# Mutating a minibinder against an S1 motif domain-containing protein

Our target is an S1 motif domain-containing protein from a Planctomycetaceae bacterium.

Target sequence: MLGTLGQPREDISEHAPRLERTQIDPEKIGLLIGPGGKTIRAIQDETGTQIDIQEDGGTATVTVASKDGTAAEAALARIEALTEDVKVGRVYSGTVSSVKDFGVFVEIAPGKDGLCHISELADGFVKSVADVCSVGDKMDVKVIAVDDQNRVKLSRRAVLAEAGGGEGGGDGGEADGAGGTDDGGGEGGQE

Starting binder sequence: SNFSREERRRIRRLLRKFEKEIREVVDDPEEAERIARELEREAENMSYREVVREYIRILKSLIR

The two are predicted to dock like this:
């Protein structure tokens, strides 16, 4: 009731504009804008934000303005999901887009596909790719590499191995550390 | 030219995407082609940054 003392500044500051920024590859601007601008407008309308794009240092800086920091963060997350490159080591739930003798192409995000070579398609020997999957099938695949031409290499075997009990790290057994304490002074001639 | 082979390749890739976007935005296919060819012609003398800036400017003006 007697909140009249400190009122003006504290009540009003919540309406200050919020700006959030990210940078995207200029070749990805079309993904953000979408056909006829529909994608960018949908993001703006659904989050109640305004999105602007400017060139900056050979990249595209995307600025999101809103009255609400939560709304700006939500819009930014959608923009980053649309425009982010695939990440090596990440598992994606994809859809088989085509089947070849040497492997399958799997769409892991809109407009993004990768090759799962026949040697990476299952936990054992695969005689024929068509014996394992067909166009339209869903499969979980791990990105194992992205080359200099942005070709994405996928592995279903890696996903199956994680489910079967992750053999990786244990072999490393880098416990030489026991000796490292005494020779700490001896490494590199020491003195 | 003064631009690296890689930079020229990046510019060409960007221009192909620009042409596609223009055709989706502009109803008149002849006008869409004129816009795309004008930028392609101008891009011969632009750095990658200048092409990106012009691409953004044109797209923003077309999607109003």
């Amino acid at each position: 009731m007697l909140g009249t003392l400190g009122q003006p500044r504290e009540d009003i500051s919540e309406h200050a504009p919020r700006l959030e920024r990210t940078q995207i590859d200029p070749e990805k601007i079309g993904l953000l804008i979408g056909p006829g601008g529909k994608t960018i407008r949908a993001i703006q309308d659904e989050t109640g934000t305004q999105i602007d794009i400017q060139e900056d240092g050979g990249t595209a800086t995307v600025t999101v303005a809103s009255k609400d920091g939560t709304a700006a963060e939500a819009a930014l997350a959608r923009i980053e999901a649309l425009t982010e490159d695939v990440k090596v080591g990440r598992v994606y739930s994809g859809t088989v887009s085509s089947v070849k003798d040497f492997g399958v192409f799997v769409e892991i995000a809109p407009g993004k596909d990768g090759l799962c070579h026949i040697s990476e398609l299952a936990d054992g020997f695969v005689k024929s790719v068509a014996d394992v999957c067909s166009v339209g099938d869903k499969m979980d695949v791990k990105v194992i590499a992205v080359d200099d031409q942005n070709r994405v290499k996928l592995s279903r075997r890696a996903v199956l191995a994680e489910a079967g009990g992750g053999e990786g790290g244990g072999d490393g057994g880098e416990a030489d550390g026991a000796g490292g304490t005494d020779d700490g002074g001896g490494e590199g001639g020491q003195e | 030219s003064n631009f690296s082979r890689e930079e020229r390749r990046r510019i060409r890739r960007l221009l192909r995407k620009f042409e596609k976007e223009i055709r989706e935005v502009v109803d008149d296919p002849e006008e869409a082609e004129r816009i795309a060819r004008e930028l392609e012609r101008e891009a011969e003398n632009m750095s990658y940054r200048e092409v990106v800036r012009e691409y953004i400017r044109i797209l923003k003006s077309l999607i109003r």

Every structure and outcome here comes from a prediction model rather than a measurement, so real binding may differ.

## p.Arg13Lys + p.Tyr48Glu

We begin with two binder residues. Arg13, in helix 1, makes a salt bridge with target Glu27 and becomes lysine. Tyr48, in helix 3, rests on target Pro26 and becomes glutamate.

Predicted affinity decreases, so the starting sequence remains our working design. The model cannot place this mutant reliably, leaving no new contacts to inspect. Trading an aromatic ring for an acid near an acidic surface may hurt, but we cannot separate the two mutations.

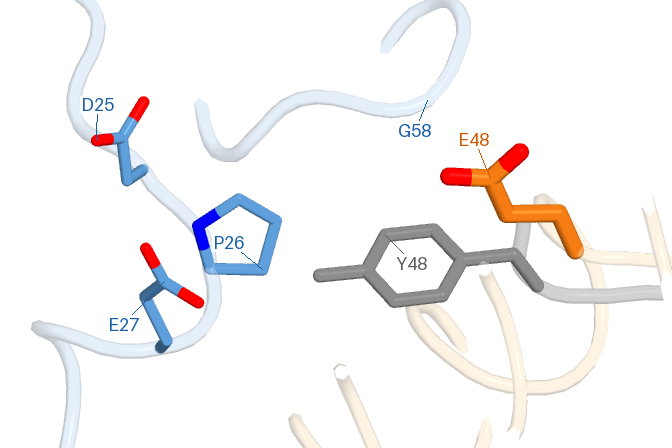
Binder p.Tyr48Glu, with the old side chain gray, the new one orange, and target Asp25, Pro26, Glu27 and Gly58 blue. The close-ups each come from a single predicted structure, whose polar contacts are dashed; a bond that most other predictions lack is treated as absent in the text.

## p.Glu21Gln

Now take binder Glu21, in helix 1, which lies against target Gly30. Glutamine keeps its size and removes its charge.

The modelled interaction gets stronger, and this becomes the working design. Gln21 still touches Gly30 and adds a hydrogen bond to the backbone of target Glu27. The likely reason is that an amide can donate a hydrogen bond to a backbone carbonyl, which a carboxylate cannot.

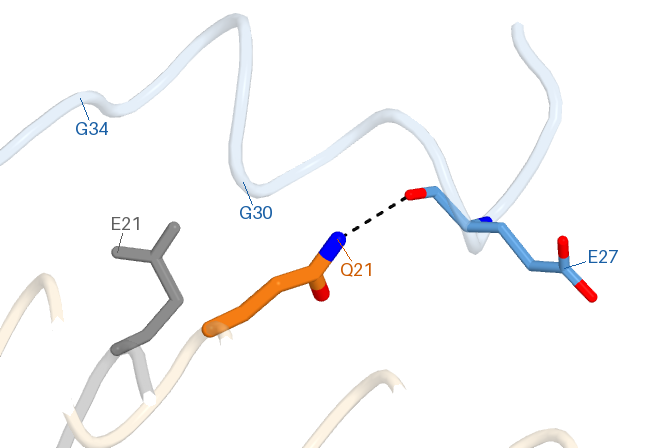
Binder p.Glu21Gln beside target Glu27, Gly30 and Gly34.

## p.Leu14Asp + p.Val52His

Binder Leu14, in helix 1, touches target Glu27, while Val52, in helix 3, sits against target Pro26 and Glu55. What happens with aspartate and histidine in their places?

We get a far poorer predicted binder, with no dependable placement, and we set it aside. Aspartate may repel Glu27, and histidine may be too bulky or polar for valine's space. Either could be responsible.

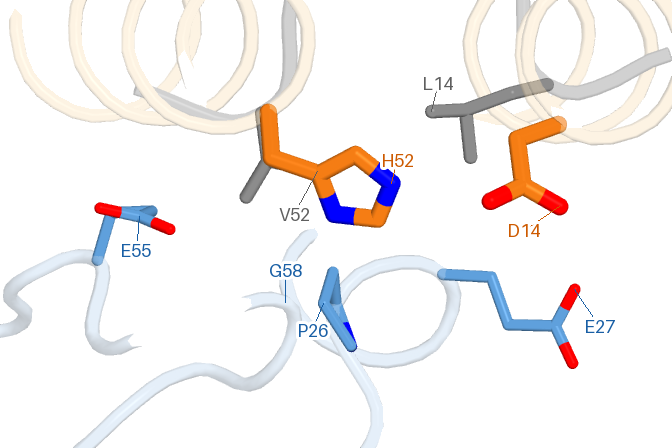
Binder p.Leu14Asp + p.Val52His with target Pro26, Glu27, Glu55 and Gly58.

## p.Arg49Lys + p.Lys60Ile

On binder helix 3, Arg49 forms a salt bridge with target Glu55 and touches Gly57. Binder Lys60 pairs with target Asp52 and hydrogen-bonds to the backbone of Ile53. They become lysine and isoleucine, respectively.

The pair is predicted to impair binding and is dropped. Lys49 only grazes Gly57, and Ile60 simply leans on Ile53. Although helix 1 picks up contacts elsewhere, losing both salt bridges probably outweighs them.

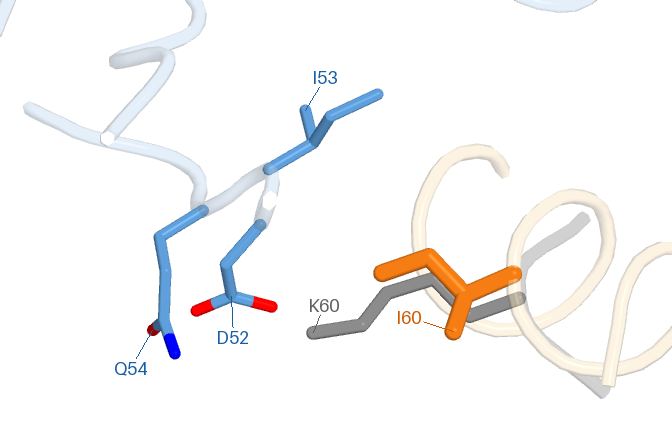
Binder p.Lys60Ile beside target Asp52, Ile53 and Gln54.

## p.Lys60Ala

Here binder Lys60 changes alone. Alanine removes the long side chain that reaches target Asp52 and the Ile53 backbone.

The modelled interaction gets weaker, so lysine stays. Ala60 makes no lasting contact, and the bridge from binder Arg49 to target Glu55 also disappears. This suggests that Lys60 helps hold helix 3 along the target strand.

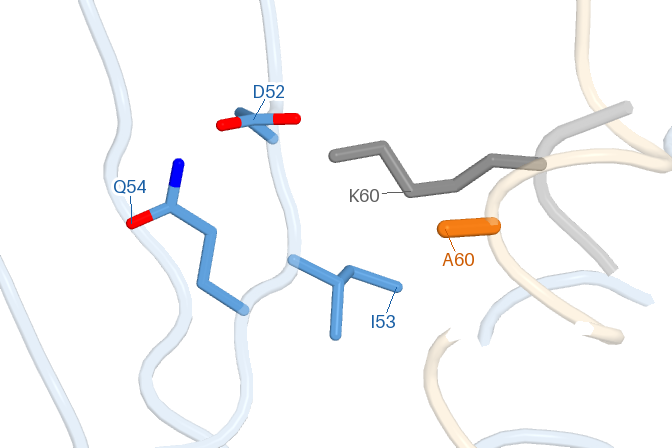
Binder p.Lys60Ala with target Asp52, Ile53 and Gln54.

## p.Gln21His + p.Ile63Glu

Histidine now replaces binder Gln21, which touches target Gly30 and bonds to the Glu27 backbone. Glutamate replaces Ile63 in the binder's tail, which contacts target Ile33 and hydrogen-bonds through its backbone to target Arg41.

This mutant is a poorer predicted binder, and we keep neither mutation. His21 bonds to the Gly30 backbone instead and touches Gly30 and Ile33, while Glu63 has no stable partner. A charge probably suits Ile33 badly, though histidine may share the blame.

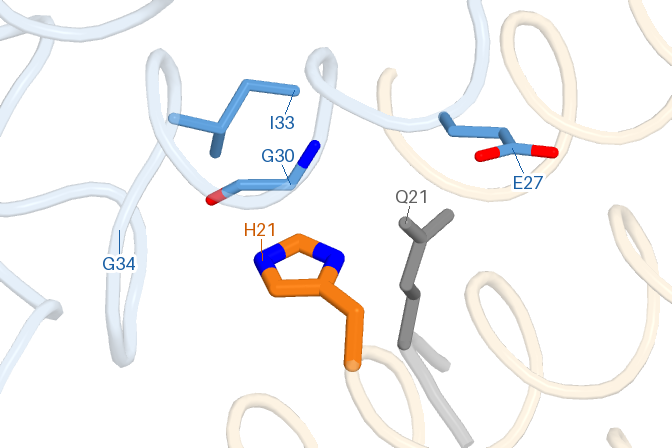
Binder p.Gln21His near target Glu27, Gly30, Ile33 and Gly34.

## p.Tyr48Leu + p.Val52Thr

Back on helix 3, binder Tyr48 only brushes target Gly58 in the working design, and Val52 meets target Pro26 and Glu55. They become leucine and threonine.

Predicted affinity decreases, and the working design stands. Leu48 makes no consistent contact, Thr52 retains only Pro26, and binder Arg49 loses its bridge to Glu55. Threonine resembles valine in shape, so its hydroxyl may be unwelcome, but the missing tyrosine could also matter.

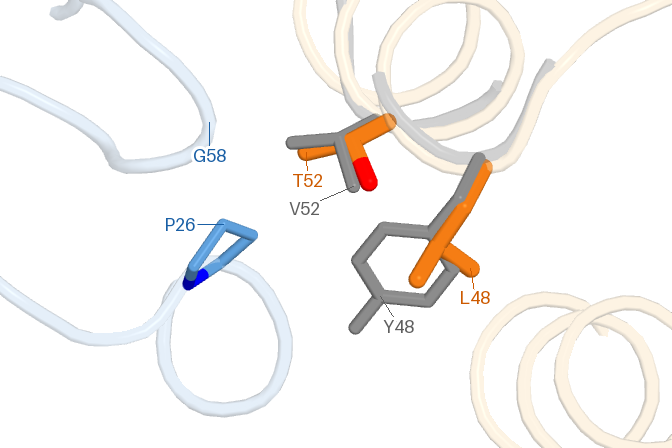
Binder p.Tyr48Leu + p.Val52Thr near target Pro26 and Gly58, with the old binder laid onto the new pose.

## p.Lys60Asp

Suppose we reverse the charge of binder Lys60, the partner of target Asp52 and the Ile53 backbone, by making it aspartate.

The modelled interaction gets much weaker, and lysine again stays. No trustworthy arrangement of the complex emerges. We can infer that aspartate gives up lysine's bonds, as alanine does, and also repels Asp52, which would explain the larger loss.

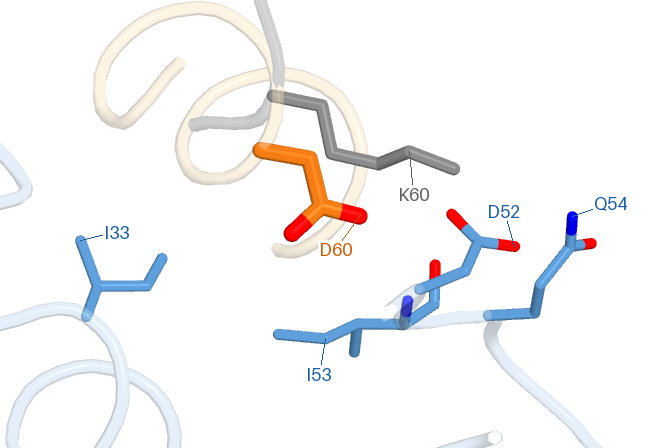
Binder p.Lys60Asp laid onto the earlier design's pose, beside target Ile33, Asp52, Ile53 and Gln54.

## p.Arg49Met + p.Arg53Gln

Binder Arg49 and Arg53, a helical turn apart, both form salt bridges with target Glu55, and Arg49 also touches target Gly57. Methionine and glutamine make both positions neutral.

Together they are predicted to impair binding, so the arginines remain. Met49 lies against target Gly57 and Gly58, and Gln53 still touches Glu55. Apparently that packing cannot replace the attraction between opposite charges.

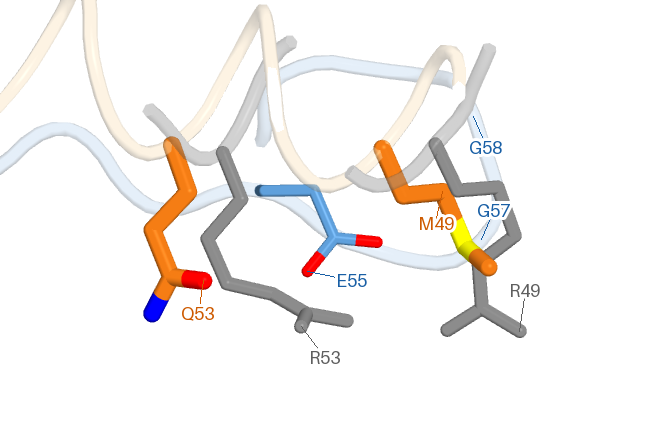
Binder p.Arg49Met + p.Arg53Gln with target Glu55, Gly57 and Gly58.

## p.Arg49Leu

Now consider binder Arg49 by itself, with its bridge to target Glu55 and its contact with Gly57. It becomes leucine.

The result is a poorer predicted binder, which we leave behind. Leu49 keeps Gly57 but cannot pair with Glu55, and binder Gln21 loses its packing against target Gly30. It seems that Arg53 alone does not make up for the missing charge.

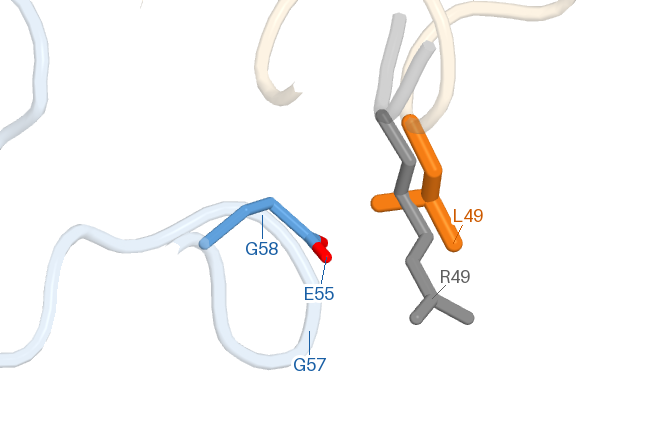
Binder p.Arg49Leu beside target Glu55, Gly57 and Gly58.

## p.Ile56Val

Binder Ile56, in helix 3, nestles among target Ile29, Ile53, Gln54 and Glu55. Valine is similarly branched and one carbon smaller.

With valine, predicted affinity decreases, so we retain isoleucine. Val56 reaches only Ile53. That extra carbon probably lets the side chain span the space between the target's helix and strand.

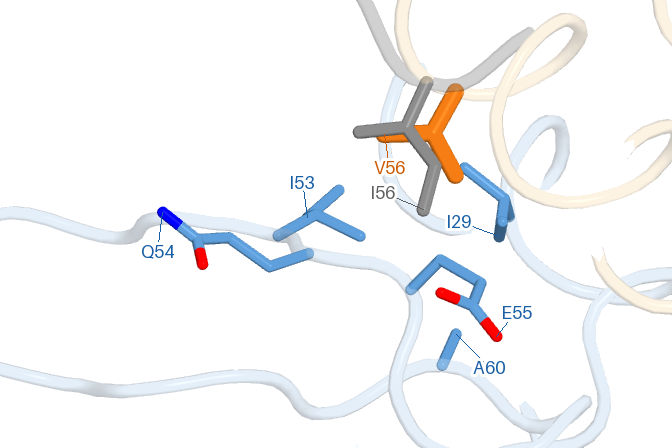
Binder p.Ile56Val among target Ile29, Ile53, Gln54, Glu55 and Ala60.

## p.Glu24Tyr + p.Val25Ala

Let's move along binder helix 1. Glu24 skims target Pro35 and Gly36, and Val25 lightly touches target Ile33, Gly34 and Gly36. They become tyrosine and alanine.

This pair is predicted to improve binding, and both enter the working design. Tyr24 covers target Gly30, Leu31 and Pro35, while Ala25 makes a backbone-to-backbone hydrogen bond with Gly36. Binder Gln21 also gains a bond to the Gly30 backbone. A broad ring plausibly suits this glycine-rich surface, although neither mutation is tested alone.

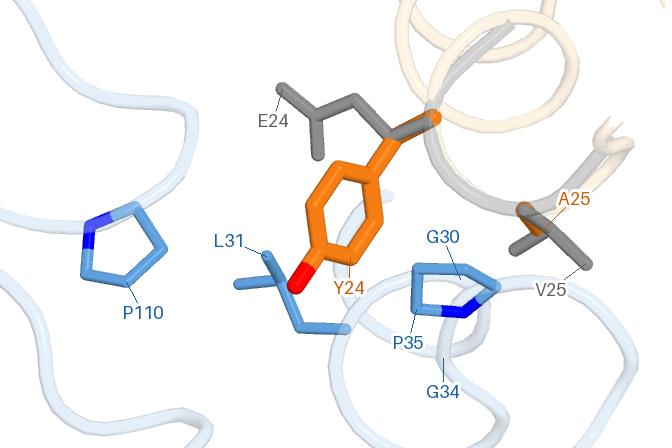
Binder p.Glu24Tyr + p.Val25Ala near target Gly30, Leu31, Gly34 and Pro35, with the old binder laid onto the new pose.

## p.Ala25Val + p.Tyr55Met

Binder Ala25, bonded through its backbone to target Gly36, returns to valine. Meanwhile Tyr55, which contacts target Ile29 from helix 3, becomes methionine.

We obtain a better predicted binder and carry both forward. Val25 keeps the backbone bond and adds packing against target Gly30 and Ile33, and Met55 meets target Pro26. Binder Gln21 gains bonds to the backbone of target Pro26 and Ile29 while losing one to Leu31. Fuller packing by valine, a flexible methionine, or both may let the helices settle more closely.

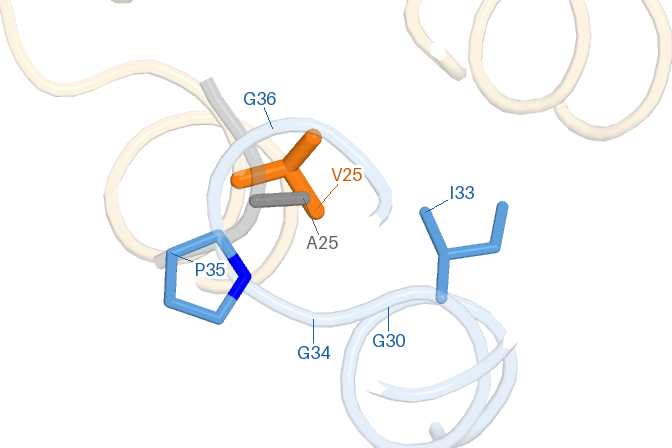
Binder p.Ala25Val with target Gly30, Ile33, Gly34, Pro35 and Gly36.

## p.Leu59Phe

Binder Leu59, in helix 3, rests against target Ile29. Phenylalanine puts a larger hydrophobic group there.

Predicted affinity is essentially unchanged, and leucine stays. Phe59 touches target Gly30 and Ile33 as well as Ile29, so the contacts alone do not explain the result. Perhaps leucine already supplies most of the useful packing.

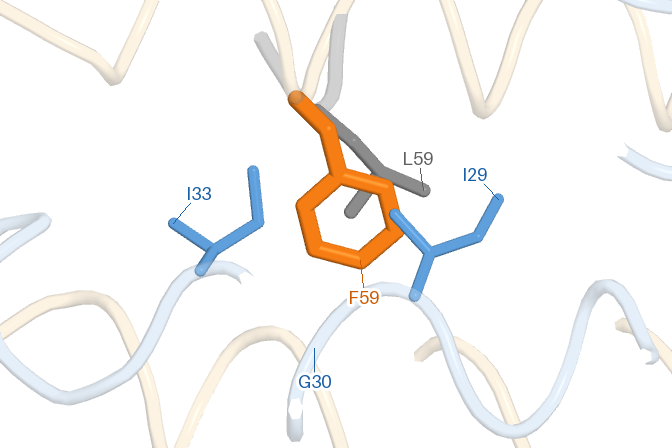
Binder p.Leu59Phe beside target Ile29, Gly30 and Ile33.

## p.Glu40Ala + p.Leu59Phe

The same replacement of binder Leu59, next to target Ile29, now comes with alanine for Glu40, a helix 2 residue with no persistent target contact.

The modelled interaction stays about as strong, and we adopt neither. Ala40 remains uninvolved, Phe59 again reaches target Ile29, Gly30 and Ile33, and binder Arg64 loses its backbone bond to target Arg41. Both mutations appear tolerated without offering an advantage.

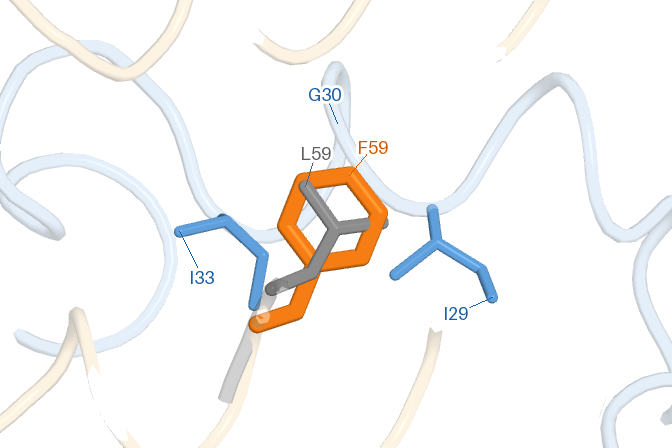
Binder p.Leu59Phe in the double mutant, with target Ile29, Gly30 and Ile33.

## p.Gln21Phe + p.Lys60Arg

Binder Gln21 now hydrogen-bonds to the backbone of target Pro26, Glu27, Ile29 and Gly30, while Lys60 holds target Asp52 and the Ile53 backbone. They become phenylalanine and arginine.

Predicted affinity decreases sharply, so the working design stands. Phe21 touches target Gly30, Ile33 and Gly34, but its ring cannot make glutamine's bonds, and binder Tyr24 loses much of its packing. Arg60 keeps the salt bridge without the backbone bond. Disruption around position 21 is a plausible cause, though arginine may contribute.

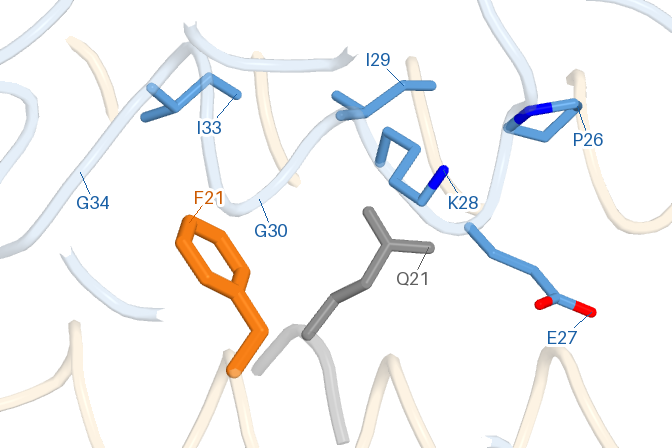
Binder p.Gln21Phe near target Pro26, Glu27, Ile29, Gly30, Ile33 and Gly34.

## p.Glu21Gln + p.Glu24Tyr + p.Tyr55Met

The best design overall carries these three mutations, with Val25 restored, and is a far better predicted binder than the start.

Final binder sequence: SNFSREERRRIRRLLRKFEKQIRYVVDDPEEAERIARELEREAENMSYREVVREMIRILKSLIR

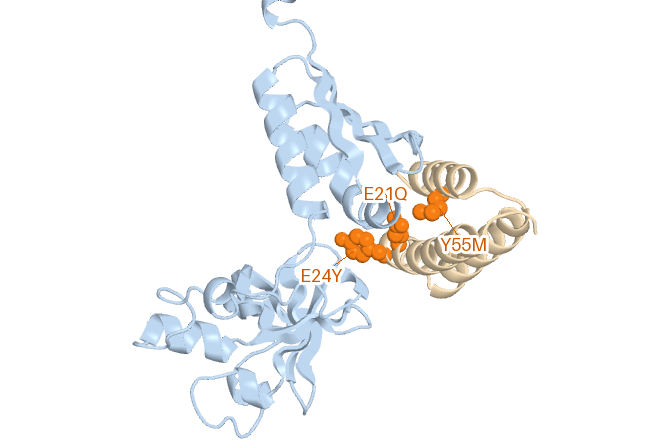
The final complex, with the target pale blue, the binder pale orange and side chains that differ from the start as orange spheres.

So what does this target want? Along its helix and glycine-rich loop, from Pro26 to Gly36, the predictions favor backbone hydrogen bonds and close packing. On the binder, that means a neutral amide at 21 and, on evidence from paired mutations, tyrosine at 24 and valine at 25.

In the middle, they favor hydrophobic binder residues that fit: isoleucine over valine at 56, with Val52, Met55 and Ile63 supported less directly. Position 59 accepts leucine or phenylalanine.

Along the target's acidic strand, they favor positive charge, with binder Arg49 and Arg53 facing target Glu55, and binder Lys60 reaching target Asp52 and the Ile53 backbone. The predictions argue against neutralizing those residues and, more tentatively, against rings at 21 or polar replacements at the hydrophobic contacts. The clearest thing to avoid is an acid at binder position 60.